Designing a minibinder against an RH1 domain

The site on this RH1 domain-containing protein from Bilateria poses a problem of mixed chemistry. Its helices present methionines, valines and aromatic rings with charged side chains close by, so a 66-residue minibinder has to cover a greasy surface while accommodating the charges around it. Every structure and binding change described here is a computer prediction, not an observation.

Target sequence: MEVTQNSSAMHSSTNSSSSEVVYGATGSVGSAGDDTRVMSEKVQMLASSIYKEFEIMIEKNGEDSVKNLMPLVVNVLESLDLAYLEKEECSVDLEMLKEDNEQLMTQYEREKQLRRTQDQKCLEIEDSLLEQNRELESKIESLESIMRMLELKAKNASDHG

Starting binder: MSFIQRSIKLAESLEERADDMSPEEKEITANFMKFLLFFLKFNVDDDDPDARELKKKAQRLLKKLS

A model of the two together, with the target as the first chain:
């Protein structure tokens, strides 16, 4: 399937609006700093705290005490940061699906109303046609009555005659 | 390597707003830059151009925050 609408405007500069909507849900994060989302603020704080503990360990036990632990900590921090990015991406996807759902519901209600309007028009046309049929049937009956009367007149004229 | 490149971008971003940081933000940032320098010392070859770039930027930011 080829991209038939290759609008490059879909490059999606609209980054932060949906983030701010989610923003108000929990209380303890004070974060105008979410604009530094290259790496999450929580990961930065954890790395800072871990470094403070590493400083103590190096002082007491030497650099060898943390040398092999360091790449494991970096892997954990990197994985955590990627999980935050994935969470944000899921939040954006969820909001897009909600908007699509709302648009589909709006379209459904409009089609439902159009169908109701068309059904009403069909009933009105049906009633009009039934009325026309009644009028035509009455006219036929009247003309048939006139024909019978004229037949009797012709017969009476022929019989006396 | 993806971590190093993201850290470079983070260091650049933090340097741009370093003058606006609170003392608490400065402390967190400084410790994080020290964390990165310690990681680079033992876990990445000096031949890696991204590691050299990160080292430069982390050291520059630490100097600015001091």
């Amino acid at each position: 399937m080829e991209v038939t609408q290759n609008s490059s405007a879909m490059h999606s500069s609209t980054n932060s609006s949906s983030s701010e909507v989610v923003y108000g849900a929990t209380g303890s994060v004070g974060s105008a700093g979410d604009d530094t989302r290259v790496m999450s603020e929580k990961v930065q704080m954890l790395a800072s705290s871990i470094y403070k503990e590493f400083e103590i360990m190096i002082e007491k036990n030497g650099e060898d005490s943390v040398k092999n632990l360091m790449p494991l900590v970096v892997n954990v921090l990197e994985s955590l940061d990627l999980a935050y990015l994935e969470k944000e991406e899921c939040s954006v996807d969820l909001e897009m699906l909600k908007e699509d759902n709302e648009q589909l519901m709006t379209q459904y209600e409009r089609e439902k109303q159009l169908r109701r309007t068309q059904d009403q028009k069909c009933l009105e046309i049906e009633d009009s046609l039934l009325e026309q049929n009644r009028e035509l049937e009455s006219k036929i009956e009247s003309l048939e009555s006139i024909m019978r009367m004229l037949e009797l007149k012709a017969k009476n004229a022929s019989d006396h005659g | 390597m993806s971590f190093i490149q993201r850290s470079i971008k983070l260091a650049e971003s933090l340097e741009e707003r370093a003058d606006d940081m609170s003392p608490e933000e400065k402390e967190i940032t400084a410790n994080f830059m020290k964390f990165l320098l310690f990681f680079l010392k033992f876990n990445v070859d000096d031949d890696d151009p991204d590691a050299r770039e990160l080292k430069k930027k982390a050291q520059r930011l630490l100097k600015k925050l001091s």

The binder initially meets the target with two helices. Each step makes substitutions in the reference, meaning the best binder so far, and is judged against it.

1. What happens when F32Y, F38I and F39L alter the phenylalanines of helix 2? Result: the combination is expected to hurt. Tyr32 trades target Met39 for Val43. Ile38 keeps target Met70 but exchanges Ile58 and Val66 for Tyr51, while Leu39 holds Val74 and loses Met70. Thinner coverage of the methionines may be the cost.

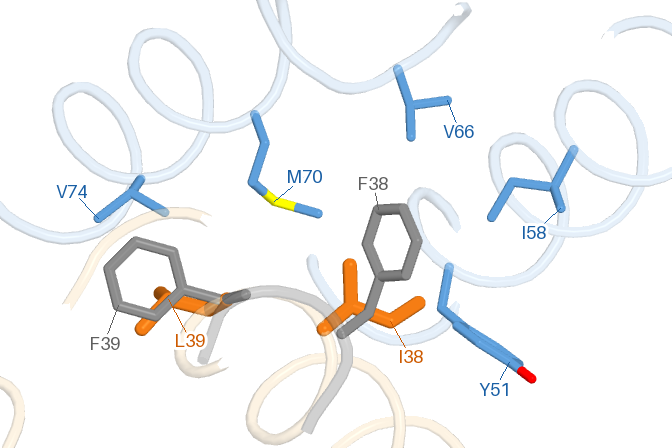
F38I and F39L near target Tyr51, Met70 and Val74, with old side chains gray, new ones orange and target residues blue. Here and below, any dashes link polar atoms that lie close in one sampled model; only those that persist from model to model count as bonds in the text.

2. How does the binder fare with E27Y and I28L, early in helix 2? Result: the pair is expected to hurt badly, and no reliable binding arrangement emerges. In the reference, Glu27 forms a salt bridge with target Lys52 and Ile28 rests on target Met45. Tyrosine lacks the charge and leucine branches differently, so either could be responsible.

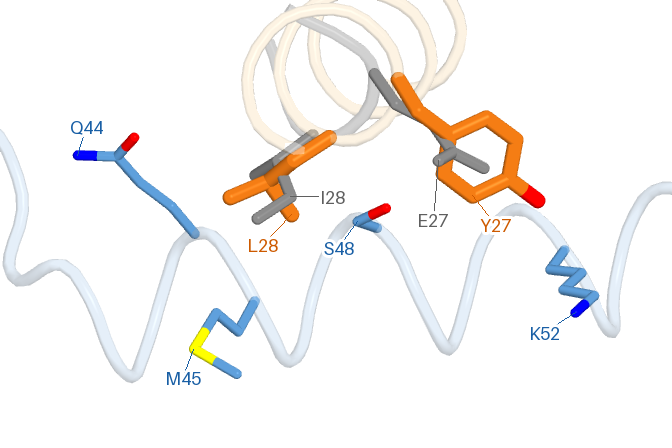
I28L and E27Y beside target Met45 and Lys52.

3. What follows from F3M and L14E in helix 1, with F35Y in helix 2? Result: expect them to hurt greatly; the model cannot place this binder with confidence. Phe3 lay against target Met39, Val74 and Glu78, while Leu14 only grazed Gln44. Phe35 sat among target Ala47, Tyr51, Met70, Val73, Val74 and Leu77, a largely nonpolar pocket that may offer a hydroxyl no partner.

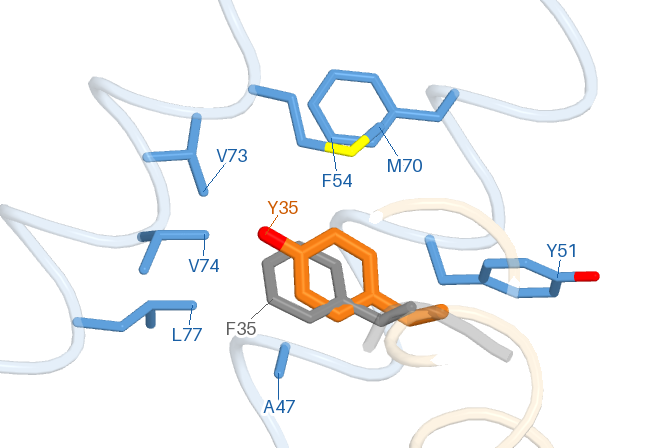
F35Y among target Tyr51, Met70, Val73 and Leu77.

4. What do N31G, F32N and K41P do along helix 2? Result: together they are expected to hurt severely, leaving the docking uncertain. They remove Asn31's hydrogen bond to target Ser48, Phe32's packing on target Met39, Gln44 and Ala47, and Lys41's salt bridge with target Glu63. Proline also tends to break helices, so the possible causes are many.

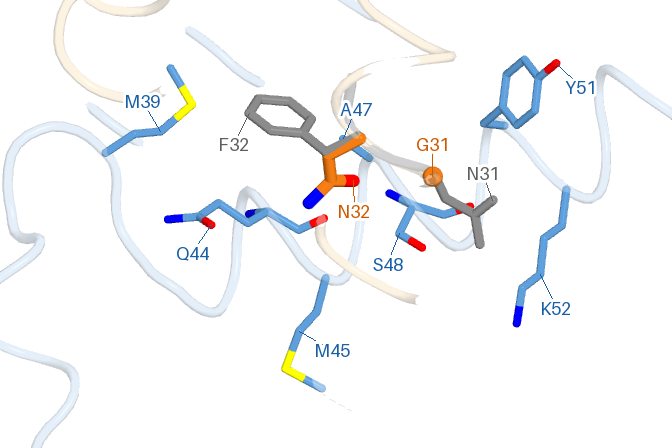
F32N and N31G near target Met39, Gln44 and Ser48, with the variant laid onto the reference's pose.

5. How do K34E and F42A, both in helix 2, affect binding? Result: they are expected to hurt a great deal. Glu34 leans on target Tyr51 as the lysine did, though with opposite charge. Phe42 covered target Glu63 and Lys67, whereas Ala42 only brushes Lys67. Lost coverage is a plausible cause, but the charge reversal may contribute.

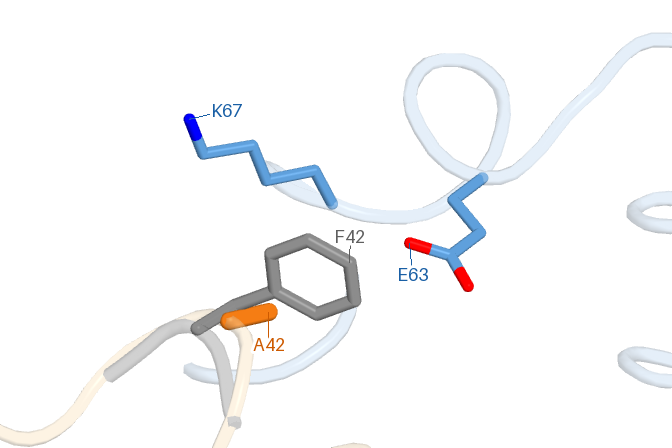
F42A beside target Glu63 and Lys67.

6. What comes of R6Y in helix 1, with E27R and F32L in helix 2? Result: this set is expected to hurt sharply, and it yields no dependable complex. Tyrosine cannot replace Arg6's salt bridges to target Glu78 and Asp81. Arg27 would put a positive charge near target Lys52, and Leu32 offers less surface than the ring it replaces.

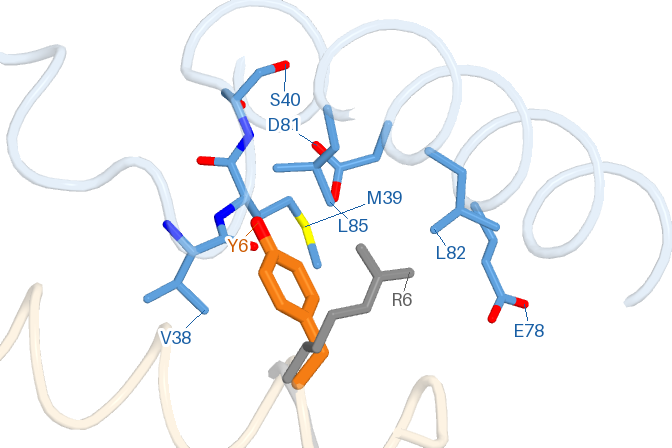
R6Y near target Glu78 and Asp81, with the variant laid onto the reference's pose.

7. What is the effect of E15V in helix 1 and F42L in helix 2? Result: the pair is expected to help, and both substitutions enter the reference. Position 15 makes no lasting target contact before or after. Leu42 keeps target Glu63 but releases Lys67, whose backbone now hydrogen-bonds to binder Asn43. Binder Asn31 gains target Tyr51 and binder Phe35 gains target Phe54, although Arg6 loses its bridge to target Glu78. Leucine may let helix 2 settle more snugly, but an indirect effect of Val15 is also possible.

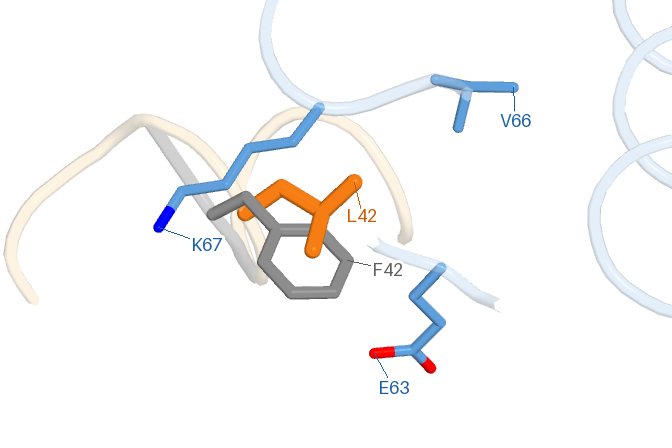
F42L beside target Glu63, Val66 and Lys67.

8. How does the reference respond to S2R in helix 1, with T29V and F32S in helix 2? Result: the change is expected to hurt. The binder docks elsewhere, with the previously uninvolved position 29 against target Leu143 and Ile146, and Ser32 against target Lys139 and Leu143. Position 2 loses its faint touch on target Glu78. Removing the Phe32 ring may loosen the hold on the original site.

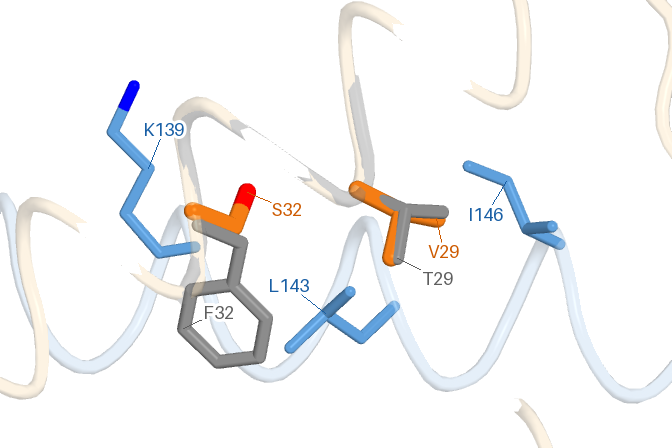
F32S and T29V near target Lys139, Leu143 and Ile146, with the old binder laid onto the new pose.

9. What about L14I in helix 1, with I28V and N31S in helix 2? Result: these conservative swaps are expected to hurt. Position 14 still only skims target Gln44. Val28 retains target Met45 but no longer reaches Gln44, and Ser31 touches target Ser48 without the former hydrogen bond or the Tyr51 contact. The shorter side chains may leave this patch underfilled.

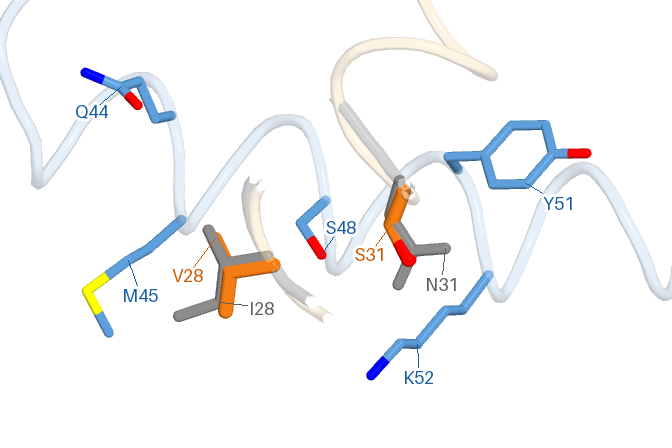
N31S and I28V near target Gln44, Met45, Ser48 and Tyr51.

10. What happens with S2D in helix 1, plus E27A and N31D in helix 2? Result: expect this trio to hurt considerably. Ala27 gives up the salt bridge to target Lys52, and Asp31 takes it over while keeping the asparagine's contacts. Asp2 sits close to target Glu78, which loses a backbone hydrogen bond with binder Phe3. Like charges may repel there, or the relocated bridge may be a poor replacement.

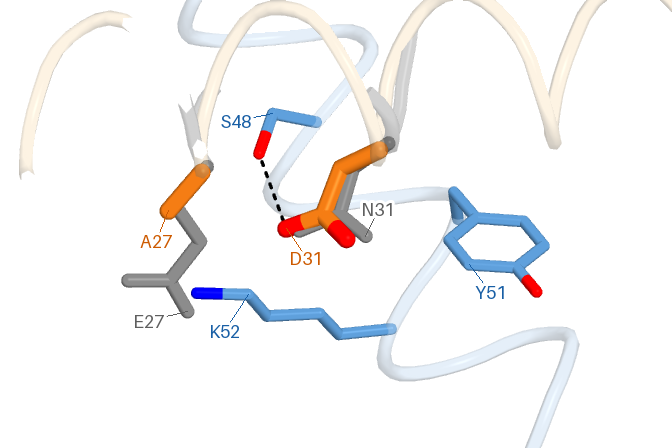
N31D and E27A beside target Ser48, Tyr51 and Lys52.

11. What do S2R in helix 1 and F38L in helix 2 achieve? Result: they are expected to make little difference, so the reference stands. Leu38 keeps the ring's nonpolar partners, target Ile58 and Met70, and drops Glu63. Arg2 finds no steady partner, and binder Arg6 comes near the like-charged target Arg37.

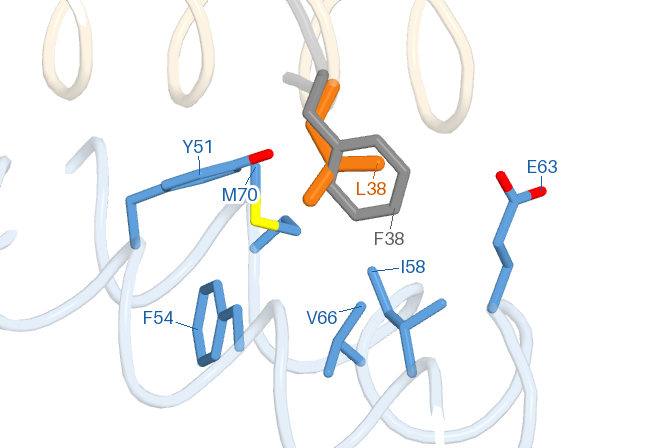
F38L near target Ile58, Glu63 and Met70.

12. How do F3Y in helix 1, and F32L and F35L in helix 2, play out? Result: they are expected to hurt heavily, with no trustworthy placement on the target. Tyrosine adds a hydroxyl where Phe3 met target Met39 and Val74. The leucines replace broad, flat rings on either side of target Ala47 and may leave gaps there.

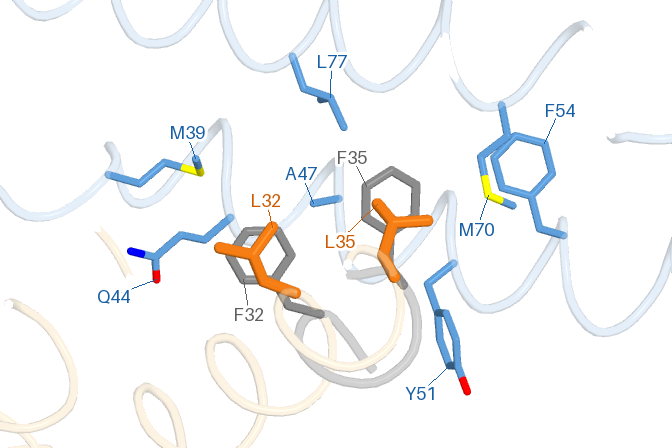
F35L and F32L near target Met39, Ala47, Tyr51 and Met70.

13. What follows when S2R in helix 1 is combined with N31G and F38L in helix 2? Result: this combination is expected to help, and it becomes the reference. Gly31 forgoes the hydrogen bond to target Ser48 and only grazes Ser48 and Tyr51. Leu38 now reaches target Tyr51 and Phe54 as well as Ile58 and Met70, while binder Phe35 lets go of Phe54. Arg2 lightly touches target Glu78 and Leu85. Only N31G separates this design from step 11, so it earns the credit in this setting. Removing the side chain may let the helix sit closer, a benefit that serine does not show in step 9 and that other substitutions could mask in step 4.

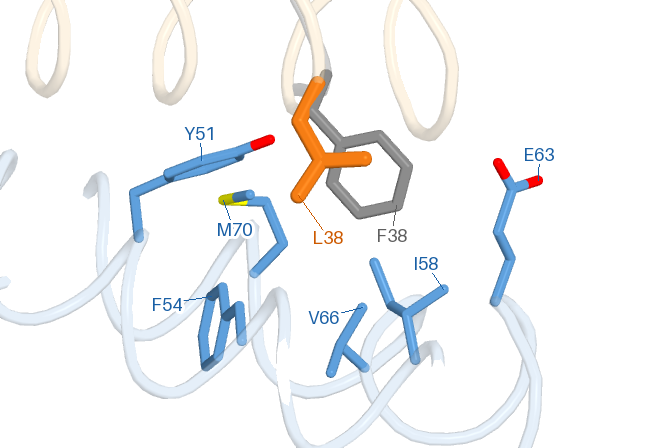
F38L among target Tyr51, Phe54, Ile58 and Met70.

14. What is the outcome of R2I in helix 1, with K34Y and F35Y in helix 2? Result: the set is expected to hurt badly, and its position on the target is unresolved. Arg2 made only glancing contacts, and Lys34 lay on target Tyr51, where a ring could crowd. As in step 3, a hydroxyl in the Phe35 pocket is a likely suspect.

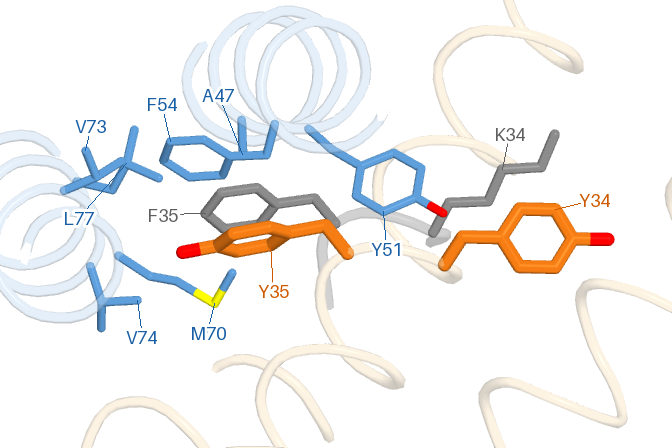
F35Y and K34Y near target Tyr51, Phe54 and Met70.

15. How does helix 2 take F35Y, L38K and N43D? Result: expect them to hurt severely; no convincing complex forms. Besides the hydroxyl at position 35, lysine brings a charge to Leu38's greasy patch. Aspartate also lacks the amide with which Asn43 can donate a hydrogen bond to the backbone of target Lys67.

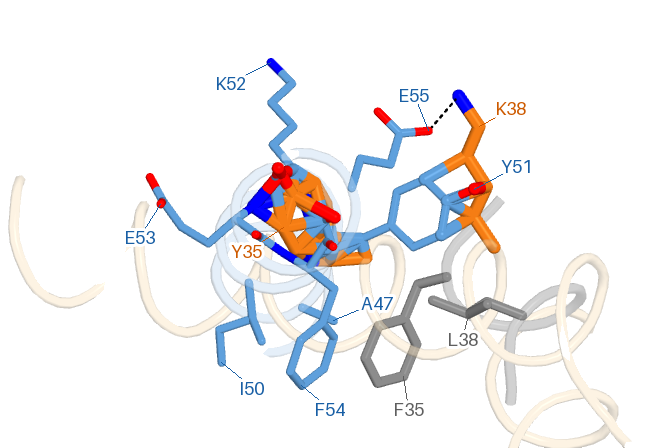
F35Y and L38K with target Ile50, Tyr51 and Phe54.

16. What do F35I and N43E change in helix 2? Result: they are expected to hurt greatly. Ile35 keeps target Tyr51 and Met70 and gains Ile50 and Phe54, but abandons Ala47, Val73, Val74 and Leu77. Glu43 touches target Lys67, Met70 and Pro71 without the backbone hydrogen bond. New packing by binder Phe3 and Phe39 apparently cannot offset these losses.

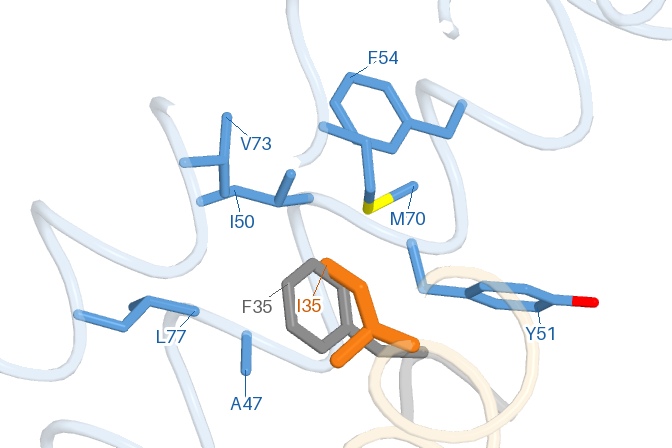
F35I among target Ile50, Tyr51, Phe54 and Leu77.

17. What about S7T in helix 1 and K41R in helix 2? Result: binding is expected to stay about the same, and neither is kept. Thr7 grazes target Met39 as serine did, and Arg41 preserves the salt bridge with target Glu63. Either positive side chain seems to serve.

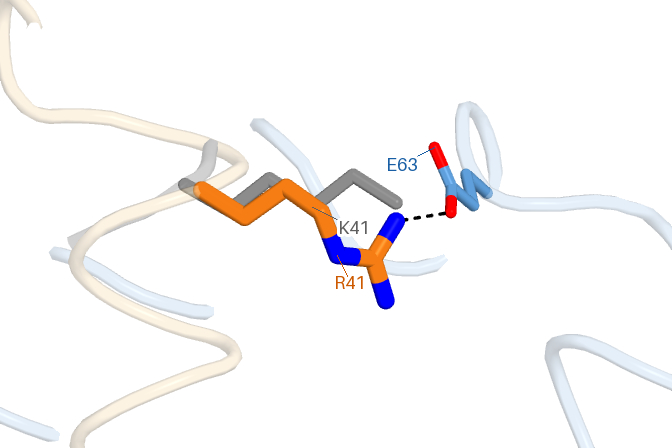
K41R beside target Glu63.

18. What comes of F3I in helix 1, with E27Q and L38F in helix 2? Result: the combination is expected to hurt. Ile3 retains the phenylalanine's contacts, but neutral Gln27 loses the salt bridge to target Lys52. Phe38 gives up target Phe54 for Glu63 and Val66. The lost charge pair may matter, though the new ring could share the blame.

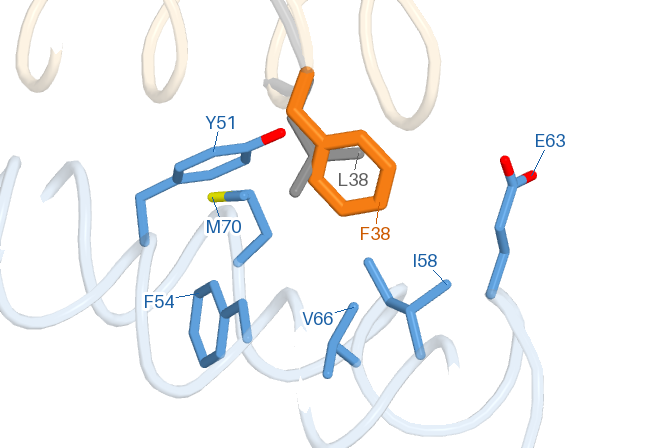
L38F near target Phe54, Ile58, Glu63 and Val66.

The best design overall comes from step 13. It carries S2R, E15V, N31G, F38L and F42L, and is predicted to bind far better than the starting binder, with a confidently modelled interface.

Final binder: MRFIQRSIKLAESLVERADDMSPEEKEITAGFMKFLLLFLKLNVDDDDPDARELKKKAQRLLKKLS

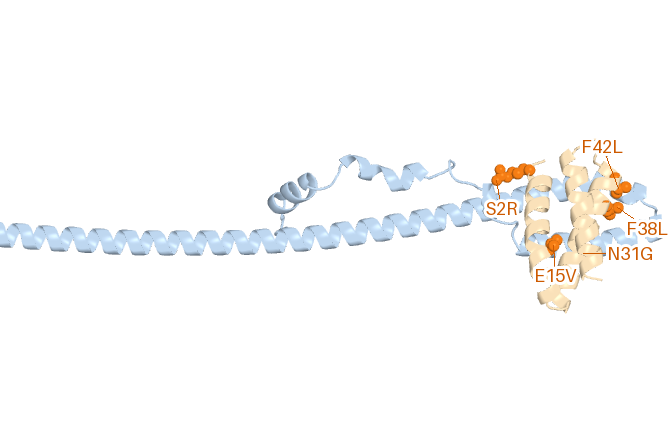
The whole final complex, with the target pale blue, the binder pale orange and side chains that differ from the start as orange spheres.

The predictions favor a nonpolar core built around binder Phe35, in the pocket lined by target Tyr51, Met70, Val73, Val74 and Leu77. Binder Phe3, Ile28, Phe32 and Phe39 extend it over target Met39, Met45, Ala47 and Val74. Leucine suits positions 38 and 42, and glycine suits position 31 when accompanied by Arg2 and Leu38.

Around that core, they favor complementary charges: binder Arg6 for target Asp81, Glu27 for target Lys52, and lysine or arginine at 41 for target Glu63. Binder Asn43 adds a hydrogen bond to the target backbone.

The designs that fare poorly suggest avoiding a hydroxyl or an aliphatic side chain at 35, any replacement of Phe32 or Glu27, a charge at 38, alanine at 42 and proline within helix 2. Each of these appears only alongside other substitutions, so the warnings are inferences, strongest where the pattern recurs.